# A minibinder for an ASCH domain protein

The binder covers a patch of loops, strands and a short stretch of helix on an ASCH domain-containing protein from unclassified Chloroflexota. The surface mixes hydrophobic side chains, charged groups and exposed backbone.

Target sequence, possibly one domain of the protein: MAEAIVSPDGKLQITRHSIVYPTMGPKSVQGALKNLSTAPVSAEIVVEFYDEPGTPLGQSTGVFKDIAPGEIRLFDLWAERLPNMYEVESHKIISLRTIA

Starting binder, 64 residues: SADRIARRFRRLLEALERGEYSLDQIEALGARAYPKLLRQKSPEAMEAFLAFYRRFVELKLAQQ

Folding the sequences together gives this model.
Amino acid sequence: MAEAIVSPDGKLQITRHSIVYPTMGPKSVQGALKNLSTAPVSAEIVVEFYDEPGTPLGQSTGVFKDIAPGEIRLFDLWAERLPNMYEVESHKIISLRTIA
Amino acid sequence: SADRIARRFRRLLEALERGEYSLDQIEALGARAYPKLLRQKSPEAMEAFLAFYRRFVELKLAQQ
Repeated sequence: MAEAIVSPDGKLQITRHSIVYPTMGPKSVQGALKNLSTAPVSAEIVVEFYDEPGTPLGQSTGVFKDIAPGEIRLFDLWAERLPNMYEVESHKIISLRTIA
Repeated sequence: SADRIARRFRRLLEALERGEYSLDQIEALGARAYPKLLRQKSPEAMEAFLAFYRRFVELKLAQQ
């Protein structure tokens, strides 16, 4: 099981994330984001995609506004304009941060 | 043609927004057109698909 990802300020946690292969649409990263703090926060997640050898193919950014204290928000992030979307084999969450 | 594919995804977005079909029905209809989108490599068709797909994913996530 992948280790949980926590934002630098400790307010946000990605509790699970995985690449999925939908019947329609590009490969994507689905997961769950939790607000660990006692106030509403907004979040930004950046995912990077790689091919089989590990070459970076591109990134996807998700923005999630007004996540309530303790709320879990589901996300599904895909590489909208990657020219090599069929080559995606793996991913990494490269950034998780609070935003205004 | 790419024009036909673009119109198909625009109509799917309209149907999705009007609630005329279940999300499962919308997904089945989109899945039939998706391979044609990939073969045509049309910017217009891709833009129409992305507009539809963003909304489709948003609604699927809200159901969970």

None of these binders has been made or tested, so all structures and outcomes are predictions. Each round mutates the template, the best design so far, and is compared with it.

## Round 1

Does Y to S at position 34 make a better or a worse binder? This helix 2 tyrosine lies against the target's M24 and G25 and hydrogen-bonds to the G25 backbone.

A far worse one, by prediction, with no reliable bound structure. Serine is probably too short to reach that loop.

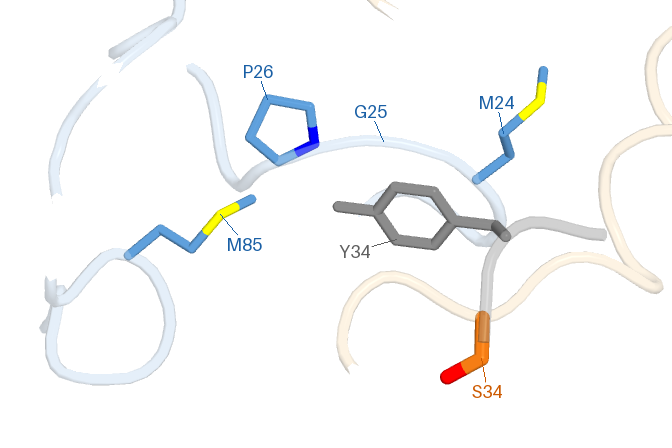
Y to S at position 34, overlaid on the template's pose near target M24, G25, P26 and M85, with the old side chain gray, the new one orange and the target blue. Throughout, dashed lines are the polar contacts of just the one model drawn; only those that persist from model to model count as bonds in the text.

## Round 2

Is G to M at position 30 expected to enhance or reduce affinity? The helix 2 glycine just grazes the target's M24.

It is expected to reduce it sharply, and no convincing complex emerges. A long side chain may take up space that the target's M24 needs.

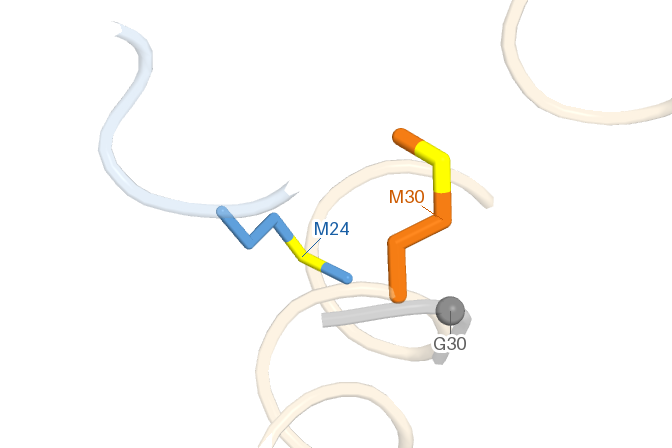
G to M at position 30, beside target M24.

## Round 3

Where does a variant with L to I at position 38, F to A at 56, L to V at 61 and Q to H at 64 land? On the target, these residues respectively touch Y86, M24, the L74 to D76 stretch, and L74.

Far below the template, with no dependable placement predicted. Shrinking positions 56 and 61 plausibly removes hydrophobic contact, but no mutation can be singled out.

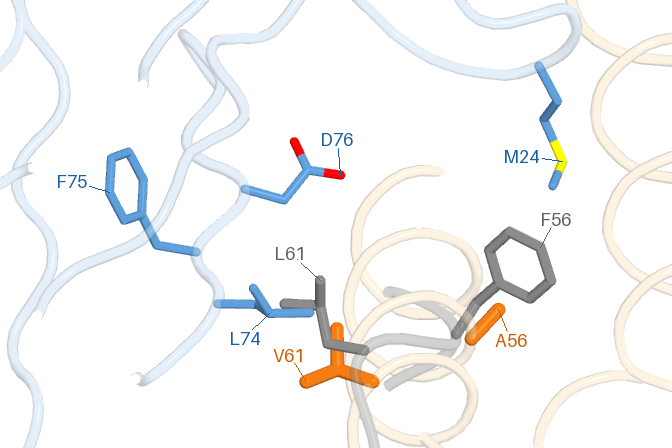
L to V at position 61 and F to A at 56, overlaid on the template's pose near target M24, L74, F75 and D76.

## Round 4

Is the binder better or worse with R to Y at position 54? This helix 3 arginine rests on the target's W78 and forms a salt bridge with E80, close to the like-charged R81.

Much worse, according to the prediction, which finds no trustworthy pose. Losing the salt bridge likely outweighs any relief from repulsion.

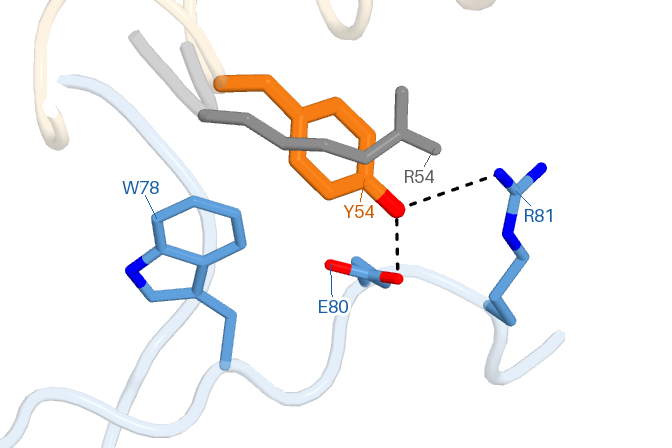
R to Y at position 54, near target W78, E80 and R81.

## Round 5

What is V to F at position 57 expected to do to affinity? The helix 3 valine sits against the target's D76 and W78.

A steep drop is expected, with the binding geometry unresolved. A rigid ring may fit poorly here, and it offers the aspartate no polar partner.

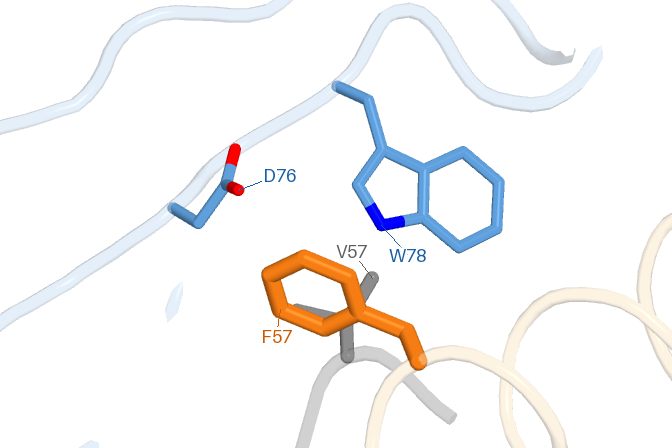
V to F at position 57, near target D76 and W78.

## Round 6

How does F to L at position 52 compare with the template? This helix 3 phenylalanine is among the rings surrounding the target's M24.

It is predicted to fall far below, without a credible docked arrangement. Leucine is still hydrophobic, so the ring's size or flat face may matter.

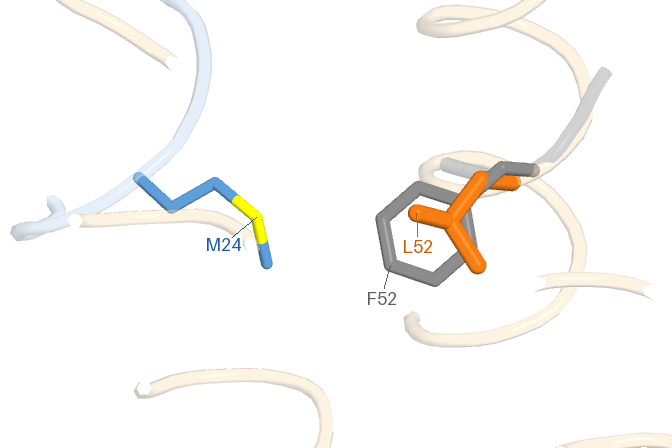
F to L at position 52, overlaid on the template's pose beside target M24.

## Round 7

Do Y to K at position 34, L to T at 38, F to I at 49 and R to P at 54 help or hurt? Together, the original residues cover the target's M24 to P26 loop, Y86, W78 and E80.

They are predicted to hurt badly, leaving no reliable complex. Two rings and a salt bridge disappear at once, so the blame cannot be apportioned.

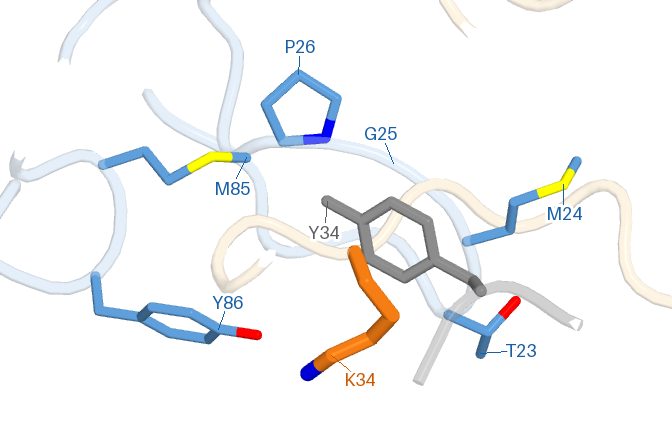
Y to K at position 34, overlaid on the template's pose near target T23 to P26, M85 and Y86.

## Round 8

Should affinity rise or fall with Y to E at position 34, Y to A at 53, R to Y at 54 and F to L at 56? The binder's Y34, Y53 and F56 all touch the target's M24, Y53 also bonds to its backbone, and R54 pairs with the target's E80.

It is expected to fall greatly, and the pose is uncertain. The position 54 mutation is already damaging alone, so this says little about the others.

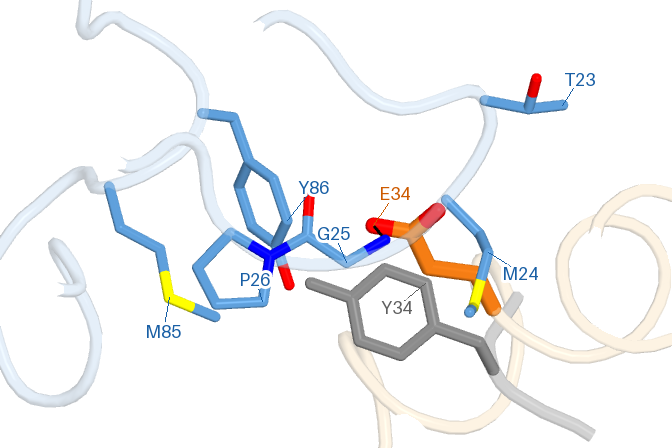
Y to E at position 34, near target T23 to P26, M85 and Y86.

## Round 9

Where does A to P at position 51 land? This helix 3 alanine makes no lasting contact with the target.

Above the template in the prediction, so it becomes the new template. The proline makes no lasting contact either, and the binder's E27 stops touching the target's M24. Proline might subtly reshape the helix, but the contacts do not explain the gain.

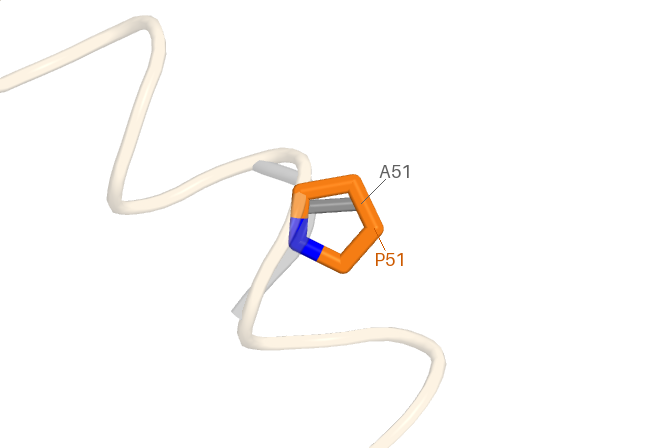
A to P at position 51, with no target residue near enough to draw.

## Round 10

Does V to R at position 57 give a better or a worse binder? The valine lies against the target's D76 and W78.

A worse one, by prediction, so the template stays. The arginine still touches the target's W78, hydrogen-bonds to S28 and forms a salt bridge with D76. These bonds may not repay the cost of immobilizing a flexible charged group and stripping away its water.

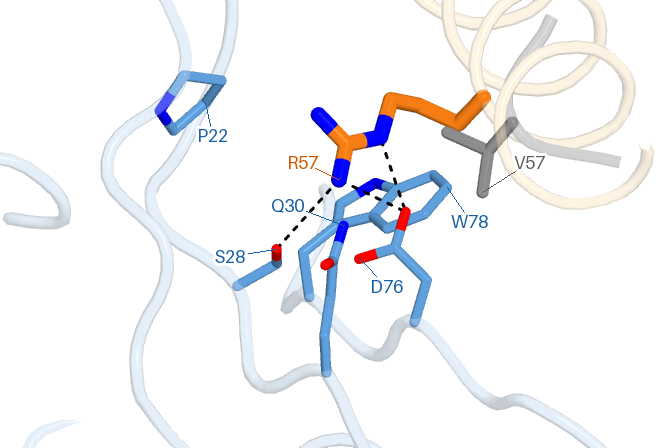
V to R at position 57, near target P22, S28, Q30, D76 and W78.

## Round 11

Is R to K at position 10 expected to enhance or reduce affinity? This helix 1 arginine does not steadily touch the target.

Neither is expected, and the mutation is not kept. Lysine preserves the charge and likewise stays out of the interface.

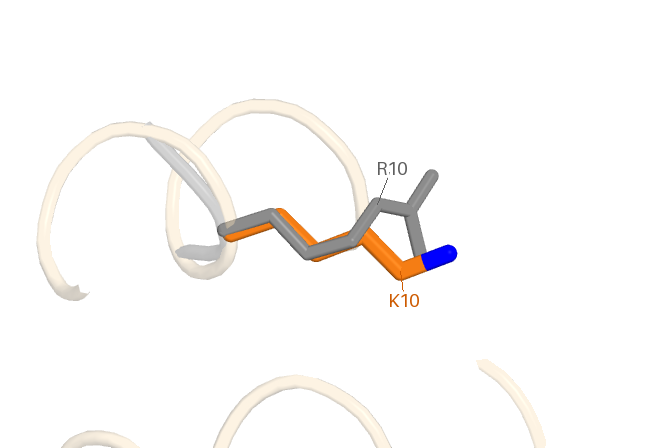
R to K at position 10, with no target residue near enough to draw.

## Round 12

Where does Y to E at position 34 with V to R at 57 land? In this template, the tyrosine touches the target's M24 and G25, and the valine its D76 and W78.

About on par in the prediction, so the template stays. The binder's E34 touches the target's M24 and Y86 and hydrogen-bonds to Y86 and the G25 backbone. Its R57 bonds to the target's S28 and D76, while its L50 shifts from the target's E80 to W78 and M85. Since the arginine alone is unfavorable, the glutamate appears to compensate, perhaps by linking two parts of the site.

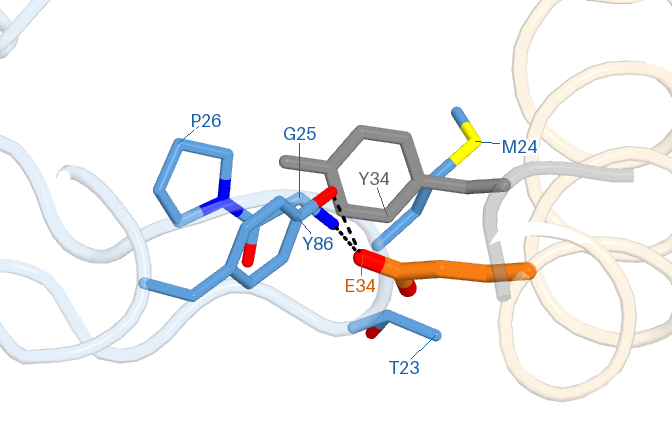
Y to E at position 34, near target T23 to P26 and Y86.

## Round 13

Is the binder better or worse with I to V at position 26, Y to E at 34, P to E at 35 and V to R at 57? The helix 2 residues I26 and P35 lack steady target contacts, while Y34 touches the target's M24 and G25, and V57 its D76 and W78.

It is predicted to be better, and all four mutations enter the template. The binder's E34 bonds as in round 12, and R57 engages the target's W78 and both the side chain and backbone of D76. Only the mutations at 26 and 35 distinguish this variant from round 12. Neither steadily touches the target, so they may act through the shape or stability of helix 2.

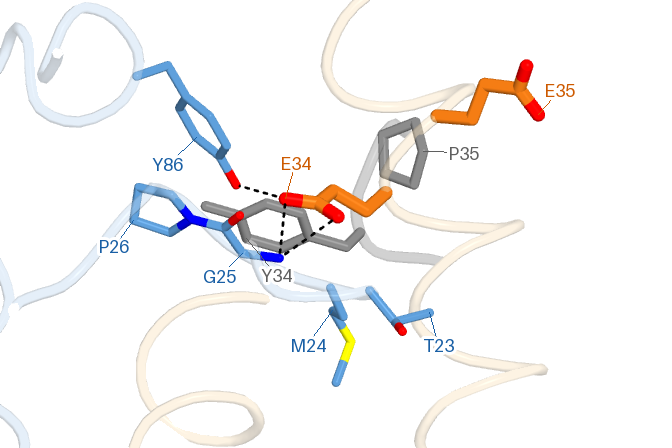
Y to E at position 34 and P to E at 35, near target T23 to P26 and Y86.

## Round 14

What are E to W at position 34 and M to F at 46 expected to do to affinity? The glutamate bonds to the target's G25 and Y86, and the helix 3 methionine lies against its M85 and Y86.

They are expected to reduce it, and neither is kept. The tryptophan covers the target's M24 to P26 and M85, and the phenylalanine meets its E80, L82 and M85. The extra bulk may not make up for the glutamate's lost hydrogen bonds, though either mutation could be responsible.

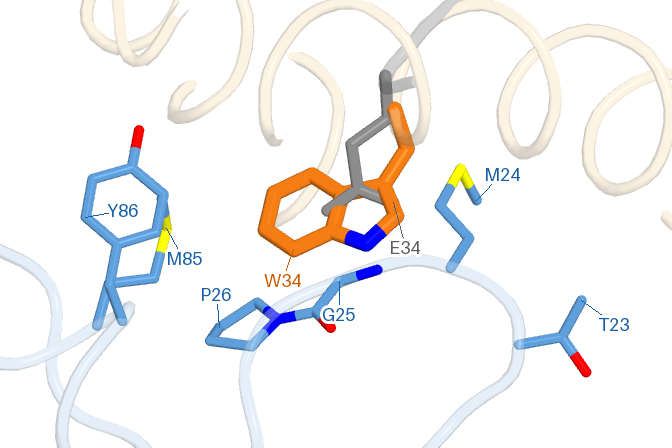
E to W at position 34, near target T23 to P26, M85 and Y86.

## Round 15

Where does R to P at position 4 with Y to L at 53 land? The helix 1 arginine has no steady target contact. The helix 3 tyrosine touches the target's M24 to P26 and W78 and bonds to the M24 backbone.

Above the template by prediction, and both mutations carry forward. The proline stays out of the interface, and the leucine touches only the target's G25. The binder's R57 gives up its bonds to the target's D76 and bonds instead to the backbone of M24 and P26. The smaller leucine may open that route, although the proline could also contribute.

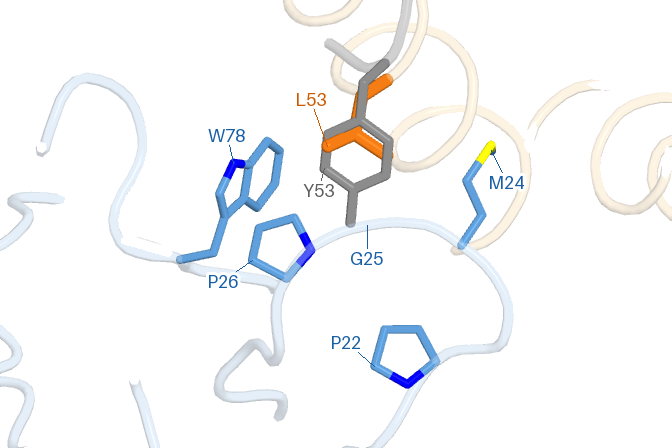
Y to L at position 53, near target P22, M24, G25, P26 and W78.

## Round 16

Do E to R at position 27, L to E at 53, F to L at 56 and L to S at 61 make a better or a worse binder? On the target, these residues respectively touch T23, G25, M24 and the L74 to D76 stretch.

A far worse one is predicted, with no convincing bound structure, so the template stays. Reversing a charge while thinning the hydrophobic face probably disrupts the fit, but the effects cannot be separated.

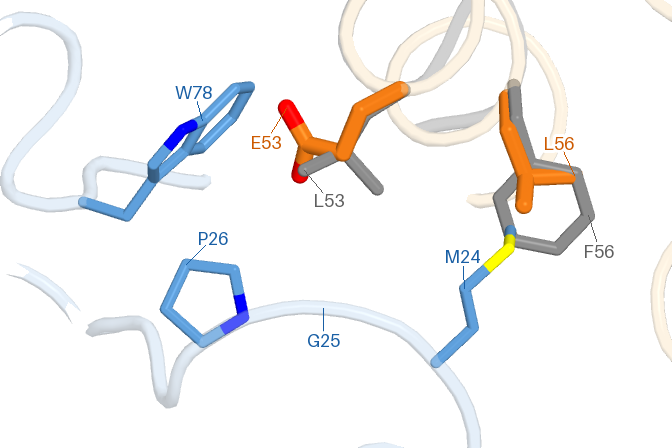
L to E at position 53 and F to L at 56, overlaid on the template's pose near target M24 to P26 and W78.

## What the target wants

The best design comes from round 15 and is predicted to bind far better than the start, with a confidently modelled interface.

Final sequence: SADPIARRFRRLLEALERGEYSLDQVEALGARAEEKLLRQKSPEAMEAFLPFLRRFRELKLAQQ

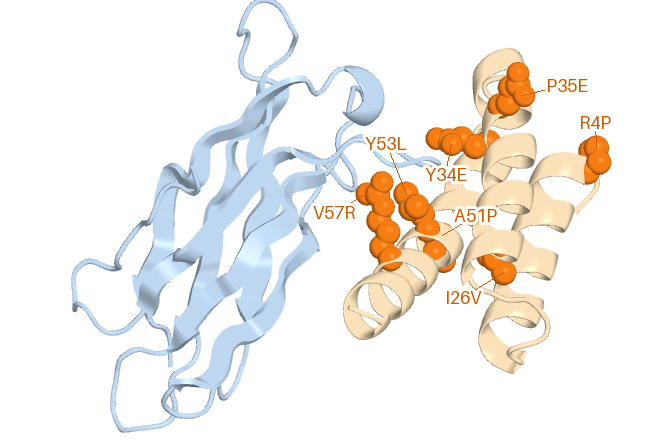
The final complex, with the target pale blue, the binder pale orange and the side chains that differ from the start as orange spheres.

The predictions favor surrounding the target's M24 with the binder's aromatic F49, F52 and F56, while leaving glycine at position 30. Hydrophobic binder residues cover the flanks: L38 at the target's Y86, M46 and L50 at its M85, and L61 along its L74 to D76 strand.

For polar contacts, they favor glutamate at binder position 34, bonding to the target's G25 and Y86, and arginine at 54, pairing with its E80. Arginine at 57 is favored only alongside other mutations, and with leucine at 53 it reaches the target's loop backbone. Proline at binder position 51 also helps, for unclear reasons.

The modelled outcomes argue against serine at binder position 34, methionine at 30, leucine at 52, tyrosine at 54 and phenylalanine at 57, and against stripping several hydrophobic contacts at once.